The target is a polyketide cyclase from Actinomyces.

Target sequence: MWSTECERTADLPVEVLWETWIKVLSGEIELPQGDRYEPREPVGPGASITMTPAGQDSVEITVTRWEPPHVQADRVSYGGVELTFTHSFMPTQTQGKSVVVTRLDVDGPGADDAGPAIGPRIAEDFPQAIDSLIEAARVDM

Starting antibody Fv, numbered sequentially along each chain: VH: EVQLEESGGGLVTPGGSLRLSCAASGYTSSAILQSWVRQTPEKRLEWVAFIWFRSILISYPDTVKGRFTISRDDAKNTLYLQMSSLQSEDTAMYYCTRESNDNTRYWGRGTTLTVSS VL: QAVVTQESALTTSPGETVTLTCRSSTGAVTEAQWANWVQEKPDHLFTGLIGATSNRYAGVPVRFSGSLIGGKAALTITGAQTEDEAIYFCALQTISYMVFGGGTKLTVL

Predicted complex (target, then binder):
Amino acid sequence: MWSTECERTADLPVEVLWETWIKVLSGEIELPQGDRYEPREPVGPGASITMTPAGQDSVEITVTRWEPPHVQADRVSYGGVELTFTHSFMPTQTQGKSVVVTRLDVDGPGADDAGPAIGPRIAEDFPQAIDSLIEAARVDM
Amino acid sequence: EVQLEESGGGLVTPGGSLRLSCAASGYTSSAILQSWVRQTPEKRLEWVAFIWFRSILISYPDTVKGRFTISRDDAKNTLYLQMSSLQSEDTAMYYCTRESNDNTRYWGRGTTLTVSS
Amino acid sequence: QAVVTQESALTTSPGETVTLTCRSSTGAVTEAQWANWVQEKPDHLFTGLIGATSNRYAGVPVRFSGSLIGGKAALTITGAQTEDEAIYFCALQTISYMVFGGGTKLTVL
């Protein structure tokens, strides 16, 4: 098993961040230079979503965790390993401030080799993706 | 059904260069892994290049590393193999392959490269 | 790099169960070597059958199954048919490489 994550704090309530993230996952909004999402069924546990990275072909992902308003995870397979992306929105000790985390886990046979080989490149986008989400959430407020 | 069509093969002298193309059509899900595989005159299969989704990892065996370059043009849905410093050992039928996370794996019909004086 | 070894030829009959194997020179094949099986029929027709050891690709007949047996990757054809006469290649794969075996010619008489 191999994993990595990126964390940001935001001057926004969890509920605002979550609602904005759900708009992204439902395809209602697209973040600048972000992934485009087209659900094939209502978003929730087990749902299939077509995800299209900017300027690239699409891939099918599956929702694996759905814990509103705090956690959403989805999964895609790469050969014999599975990549799980977890998006977390948690309150802080300061009212009106939240922690946003995007995490990648690589699991399955051979993950100890595959994770270091591909994970850092995938995670390069996490800081920008989180920052874009926070900015979009601020506009929604 | 997905169809893969390789092109660009031909006769090349040693030391020459050539680019192969693989056009994909009929798919409903994008590739997680795209590859070039060759079959030698002795009927052996050899992997020659990998490119994973988002180009997050590109890999080559030592036999072609530094001479071959895999790339893709997502707008044209085309996979490329740029080959240079070609030698007689590179003579083969070259296939592109495509694996998608809709649980499919396709192969093209191949294009022939002959490296000869 | 590993050398991947397969039976050069096997003969079976329609309705019989036959198992093809795939051995690595570096030791026992595990699930971490994502064994692949591909079928070659005349006129350079390649069909992917199995990936990641036991995952049957969509559209592949259920009589084909993949497994690990005795430290080898195995392709089992349960109830072989005359149309299964072909050359079968295995490949051992990771995220960064793939190595093919020499292929097994399966004859169905």

All structures and binding effects here are model predictions, and experiments might show otherwise.

## Variant 1

VH R54K + VL I95T is predicted to bind worse than the starting design, our first template. The lysine keeps the salt bridge to target D35 but loses the one to D125. The threonine still meets target A114 and I118, though with less nonpolar surface to offer.

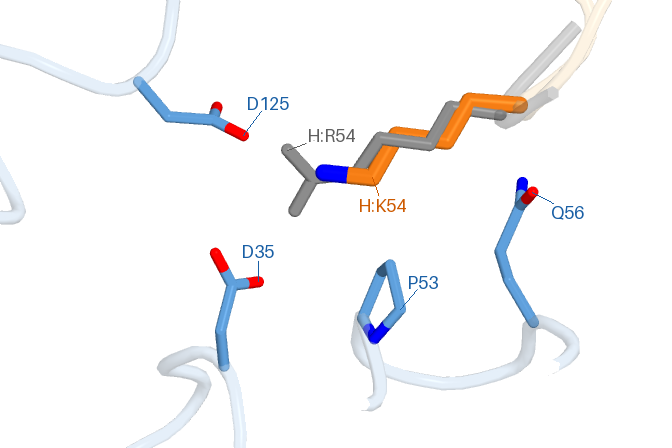
VH R54K near target D35, P53, Q56 and D125, with the old side chain gray, the new one orange and the target blue. Dashes in these pictures mark polar contacts in a single prediction; a bond that most other predictions lack is treated as absent in the text.

## Variant 2

VH W52Y + VH L57W lowers predicted affinity. The tyrosine stays against target Y78, and the new tryptophan reaches A117 as well as I118. Elsewhere, VH I32 loses target V59, so the extra bulk may unsettle nearby packing.

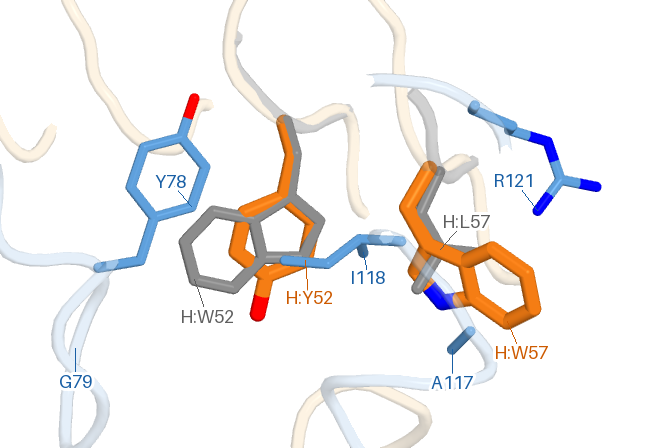
VH W52Y + VH L57W near target Y78, A117 and I118.

## Variant 3

VH R54F + VL W34F is a poorer predicted binder. At VH 54, phenylalanine trades the salt bridges and a backbone hydrogen bond for contact with target V59 and Y78. At VL 34, it lacks the indole NH, and the hydrogen bond to the target P109 backbone disappears.

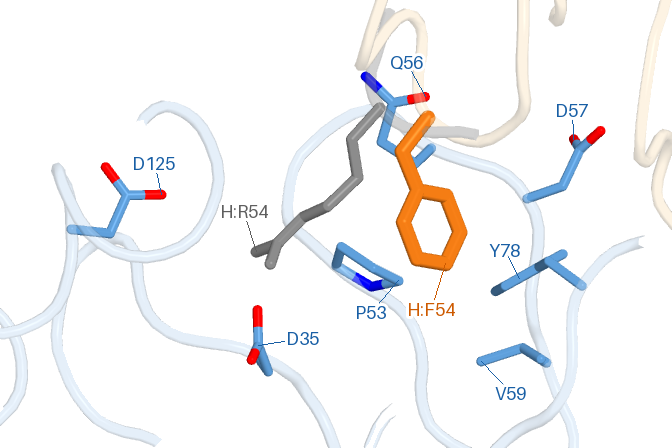
VH R54F near target D35, V59, Y78 and D125.

## Variant 4

The calculation disfavors VH R98V + VL I95V. The arginine only grazed target D57, and its replacement makes no lasting contact. At VL 95, the shorter valine keeps target A114 but drops I118, a plausible cost on this nonpolar helical surface.

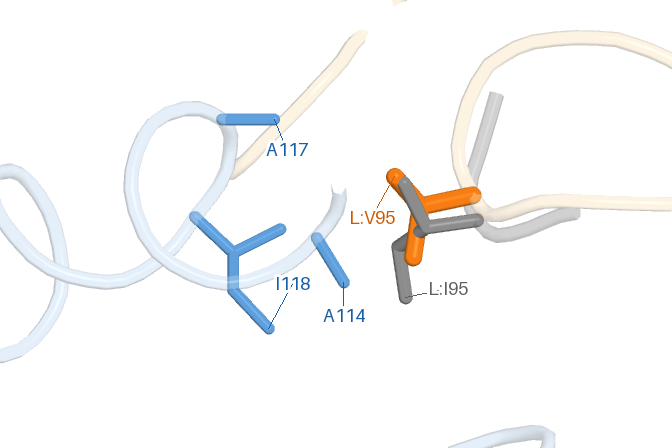
VL I95V beside target A114, A117 and I118.

## Variant 5

VH R54Q + VL W34M is expected to be a much weaker binder. Gone are the charge that paired with target D35 and D125 and the ring that lay against G79, G80 and V81. The antibody cannot be placed reliably, so any new contacts are unknown.

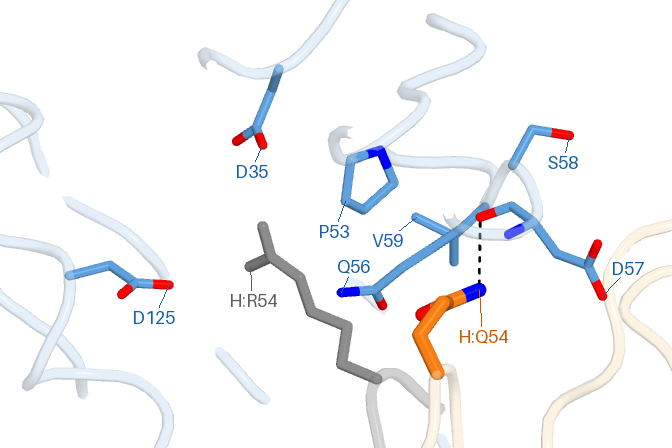
VH R54Q with target D35, Q56 and D125.

## Variant 6

VH R54W + VH N101F is predicted to bind better and becomes the template. The tryptophan gives up the salt bridges, but adds packing against target M51, V59 and I122 and hydrogen bonds to the D57 backbone. The phenylalanine exchanges a hydrogen bond to the target E60 backbone for contact with V59 and V76. Covering this hydrophobic surface probably outweighs the lost polar interactions, though either mutation could dominate.

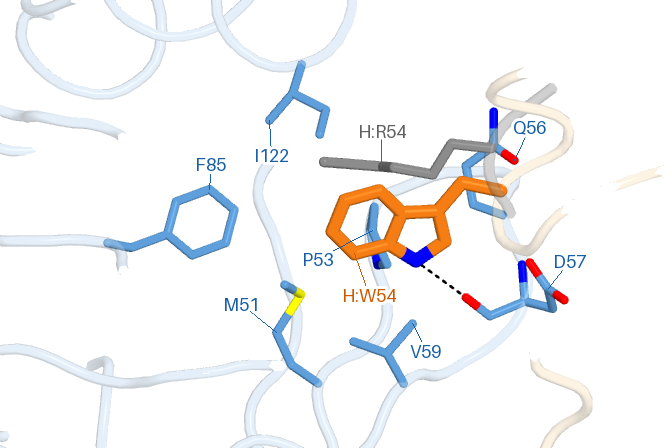
VH R54W among target M51, P53, D57, V59 and I122.

## Variant 7

Predicted affinity is higher with VH S29Y + VH R105Q, and both mutations carry forward. The serine had no persistent partner, whereas the tyrosine is long enough to lie against target R40 and E60. VH 105 makes no stable contact before or after, so the tyrosine is the likelier cause, although neither is tested alone.

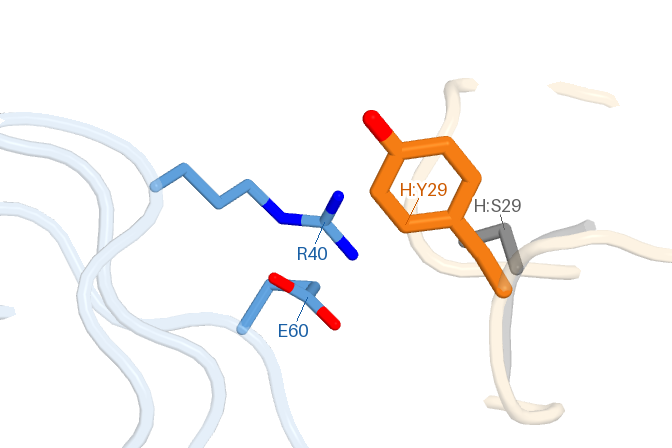
VH S29Y beside target R40 and E60.

## Variant 8

VH W54T + VH F101R is strongly disfavored by the calculation. The small threonine loses target M51, V59 and I122. The arginine touches target E60 without forming a salt bridge and gives up V59 and V76. Losing both rings probably strips away much of the hydrophobic contact.

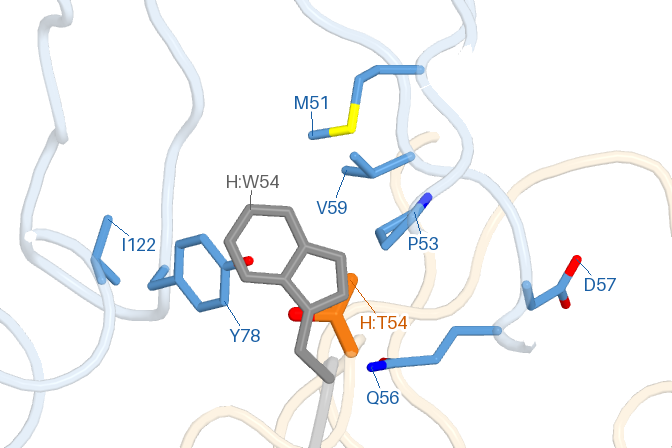
VH W54T near target M51, P53, V59 and I122.

## Variant 9

VH F53V + VL W34F is a far poorer predicted binder. The valine keeps target Y78 but touches D57 in place of V59. As in variant 3, VL F34 loses target G79, V81 and the hydrogen bond to P109, which hints that this loop surface suits tryptophan.

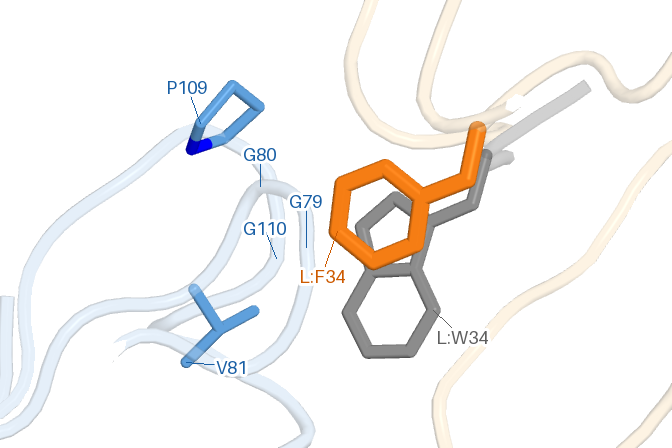
VL W34F against target G79, G80, V81 and P109.

## Variant 10

With VH I32V + VH F101S, predicted affinity is lower. The valine still touches target Y78, but the serine retains only E60, leaving V59 and V76 behind. That fits a need for a large nonpolar group at VH 101.

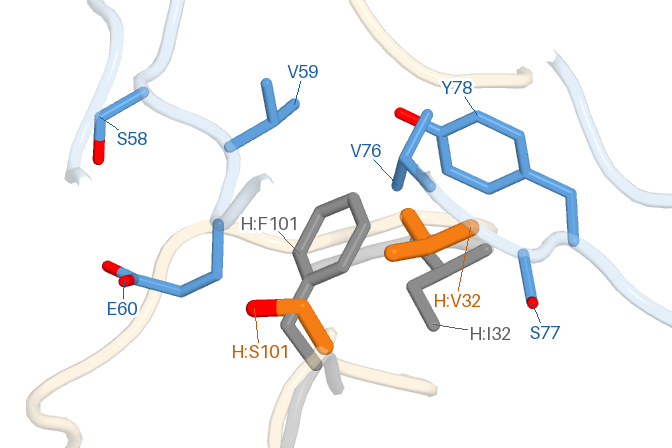
VH I32V + VH F101S near target V59, E60, V76 and Y78.

## Variant 11

VH F53L + VL A32Q is predicted to bind worse. The leucine keeps target V59 and Y78, adding D57 and a backbone hydrogen bond to Y78. The glutamine rests on target P109 and G110, which alanine only brushed. VH S30 loses its packing on target S58, but the contacts do not clearly explain the drop.

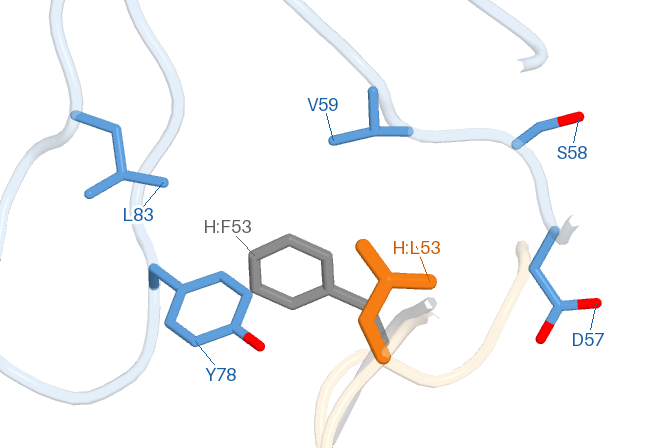
VH F53L near target D57, V59 and Y78.

## Variant 12

Predicted affinity is much lower for VH F101I + VL I95L. In the template, these positions meet target V59, E60 and V76, and target A114, respectively. No trustworthy binding arrangement emerges for the variant. Both replacements are hydrophobic, so shape may matter too.

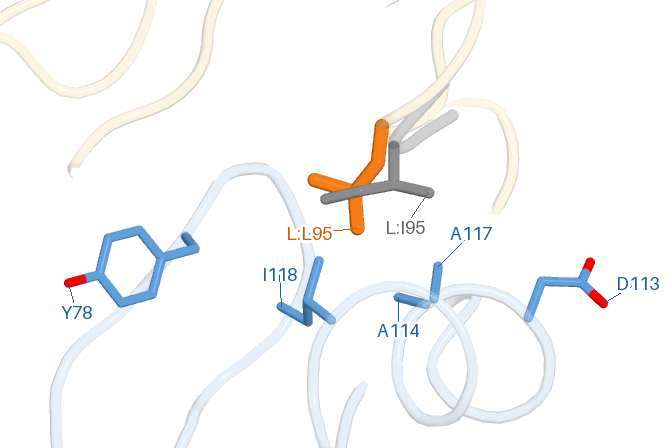
VL I95L with target Y78, A114 and I118.

## Variant 13

VH F53K + VH S55E is predicted to bind far worse. The lysine gains hydrogen bonds to target Q56 and Y78 but stops packing against V59 and Y78. The glutamate merely skims target R121, with no salt bridge. Unpaired charges may be costly beside this hydrophobic patch.

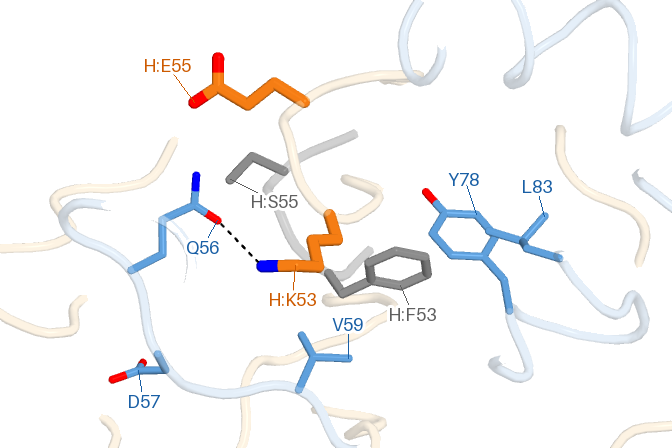
VH F53K + VH S55E near target Q56, V59 and Y78.

## Variant 14

VH I32Y + VH I56L is expected to be a weaker binder. The tyrosine adds target G79 to its Y78 contact, but the leucine loses I118, I122 and a backbone hydrogen bond to R121. The whole antibody shifts, perhaps to accommodate the larger ring or the different branching.

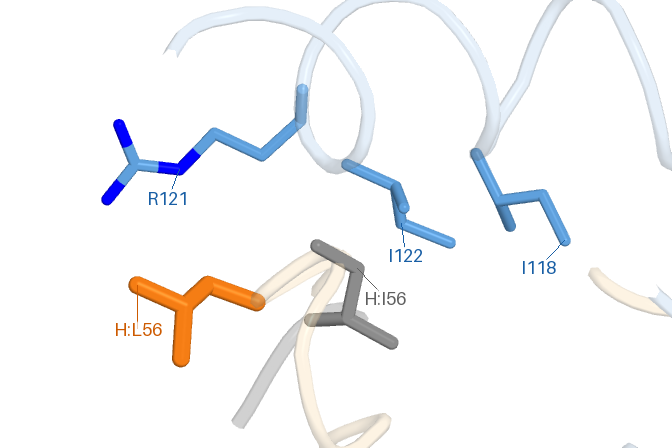
VH I56L beside target I118, R121 and I122.

## Variant 15

VH I32L + VH F53H is a better predicted binder and becomes the template. The leucine keeps target Y78. The histidine gives up packing on target V59 and Y78, touches D57 and hydrogen bonds to its backbone, while its own backbone bonds to Y78. Nearby, VH W54 gains target V76. A compact polar ring may suit this loop, but the two mutations are not separated.

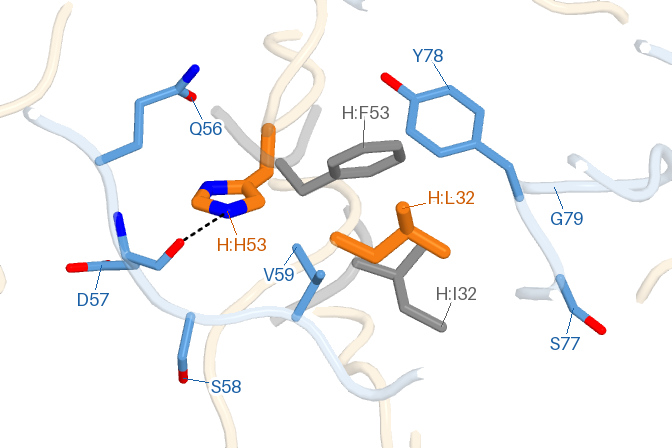
VH I32L + VH F53H near target D57, V59 and Y78.

## What this target wants

The best design is variant 15, with VH S29Y + I32L + F53H + R54W + N101F + R105Q. It is predicted to bind far better than the start, with a confidently modelled interface.

Final sequence: VH: EVQLEESGGGLVTPGGSLRLSCAASGYTYSALLQSWVRQTPEKRLEWVAFIWHWSILISYPDTVKGRFTISRDDAKNTLYLQMSSLQSEDTAMYYCTRESFDNTQYWGRGTTLTVSS VL: QAVVTQESALTTSPGETVTLTCRSSTGAVTEAQWANWVQEKPDHLFTGLIGATSNRYAGVPVRFSGSLIGGKAALTITGAQTEDEAIYFCALQTISYMVFGGGTKLTVL

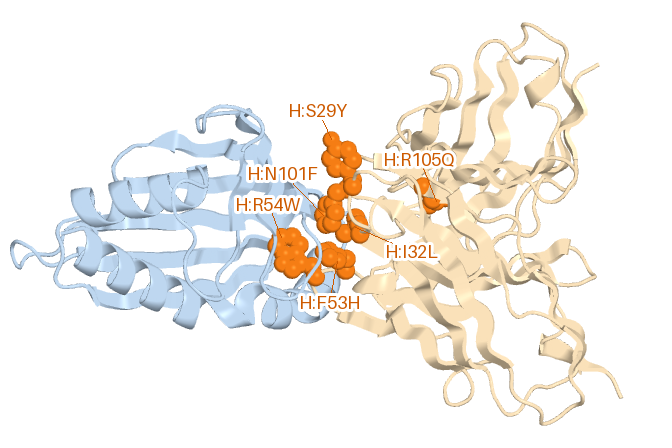
The final complex, with the target pale blue, the binder pale orange and the mutated side chains as orange spheres.

The predictions favor large aromatics on the target's hydrophobic strands. VH W54 is central, finally reaching target M51, P53, V59, V76, Y78, L83, F85 and I122. VH F101 covers target V59 and V76, while VH L32 and W52 meet Y78.

Around this core, they favor VH Y29 against target R40 and E60, and hydrogen bonding side chains at VH S30, H53 and S55, facing target S58, D57 and Y78. VL W34 supplies a broad ring and a hydrogen bond at target P109, and VL I95 provides branched nonpolar packing on target A114 and I118.

Since mutations come in pairs, individual blame is uncertain. Still, the calculations argue against small or polar replacements for VH W54 and F101, new charges at VH 53 and 55, and even conservative swaps at VL W34 and I95.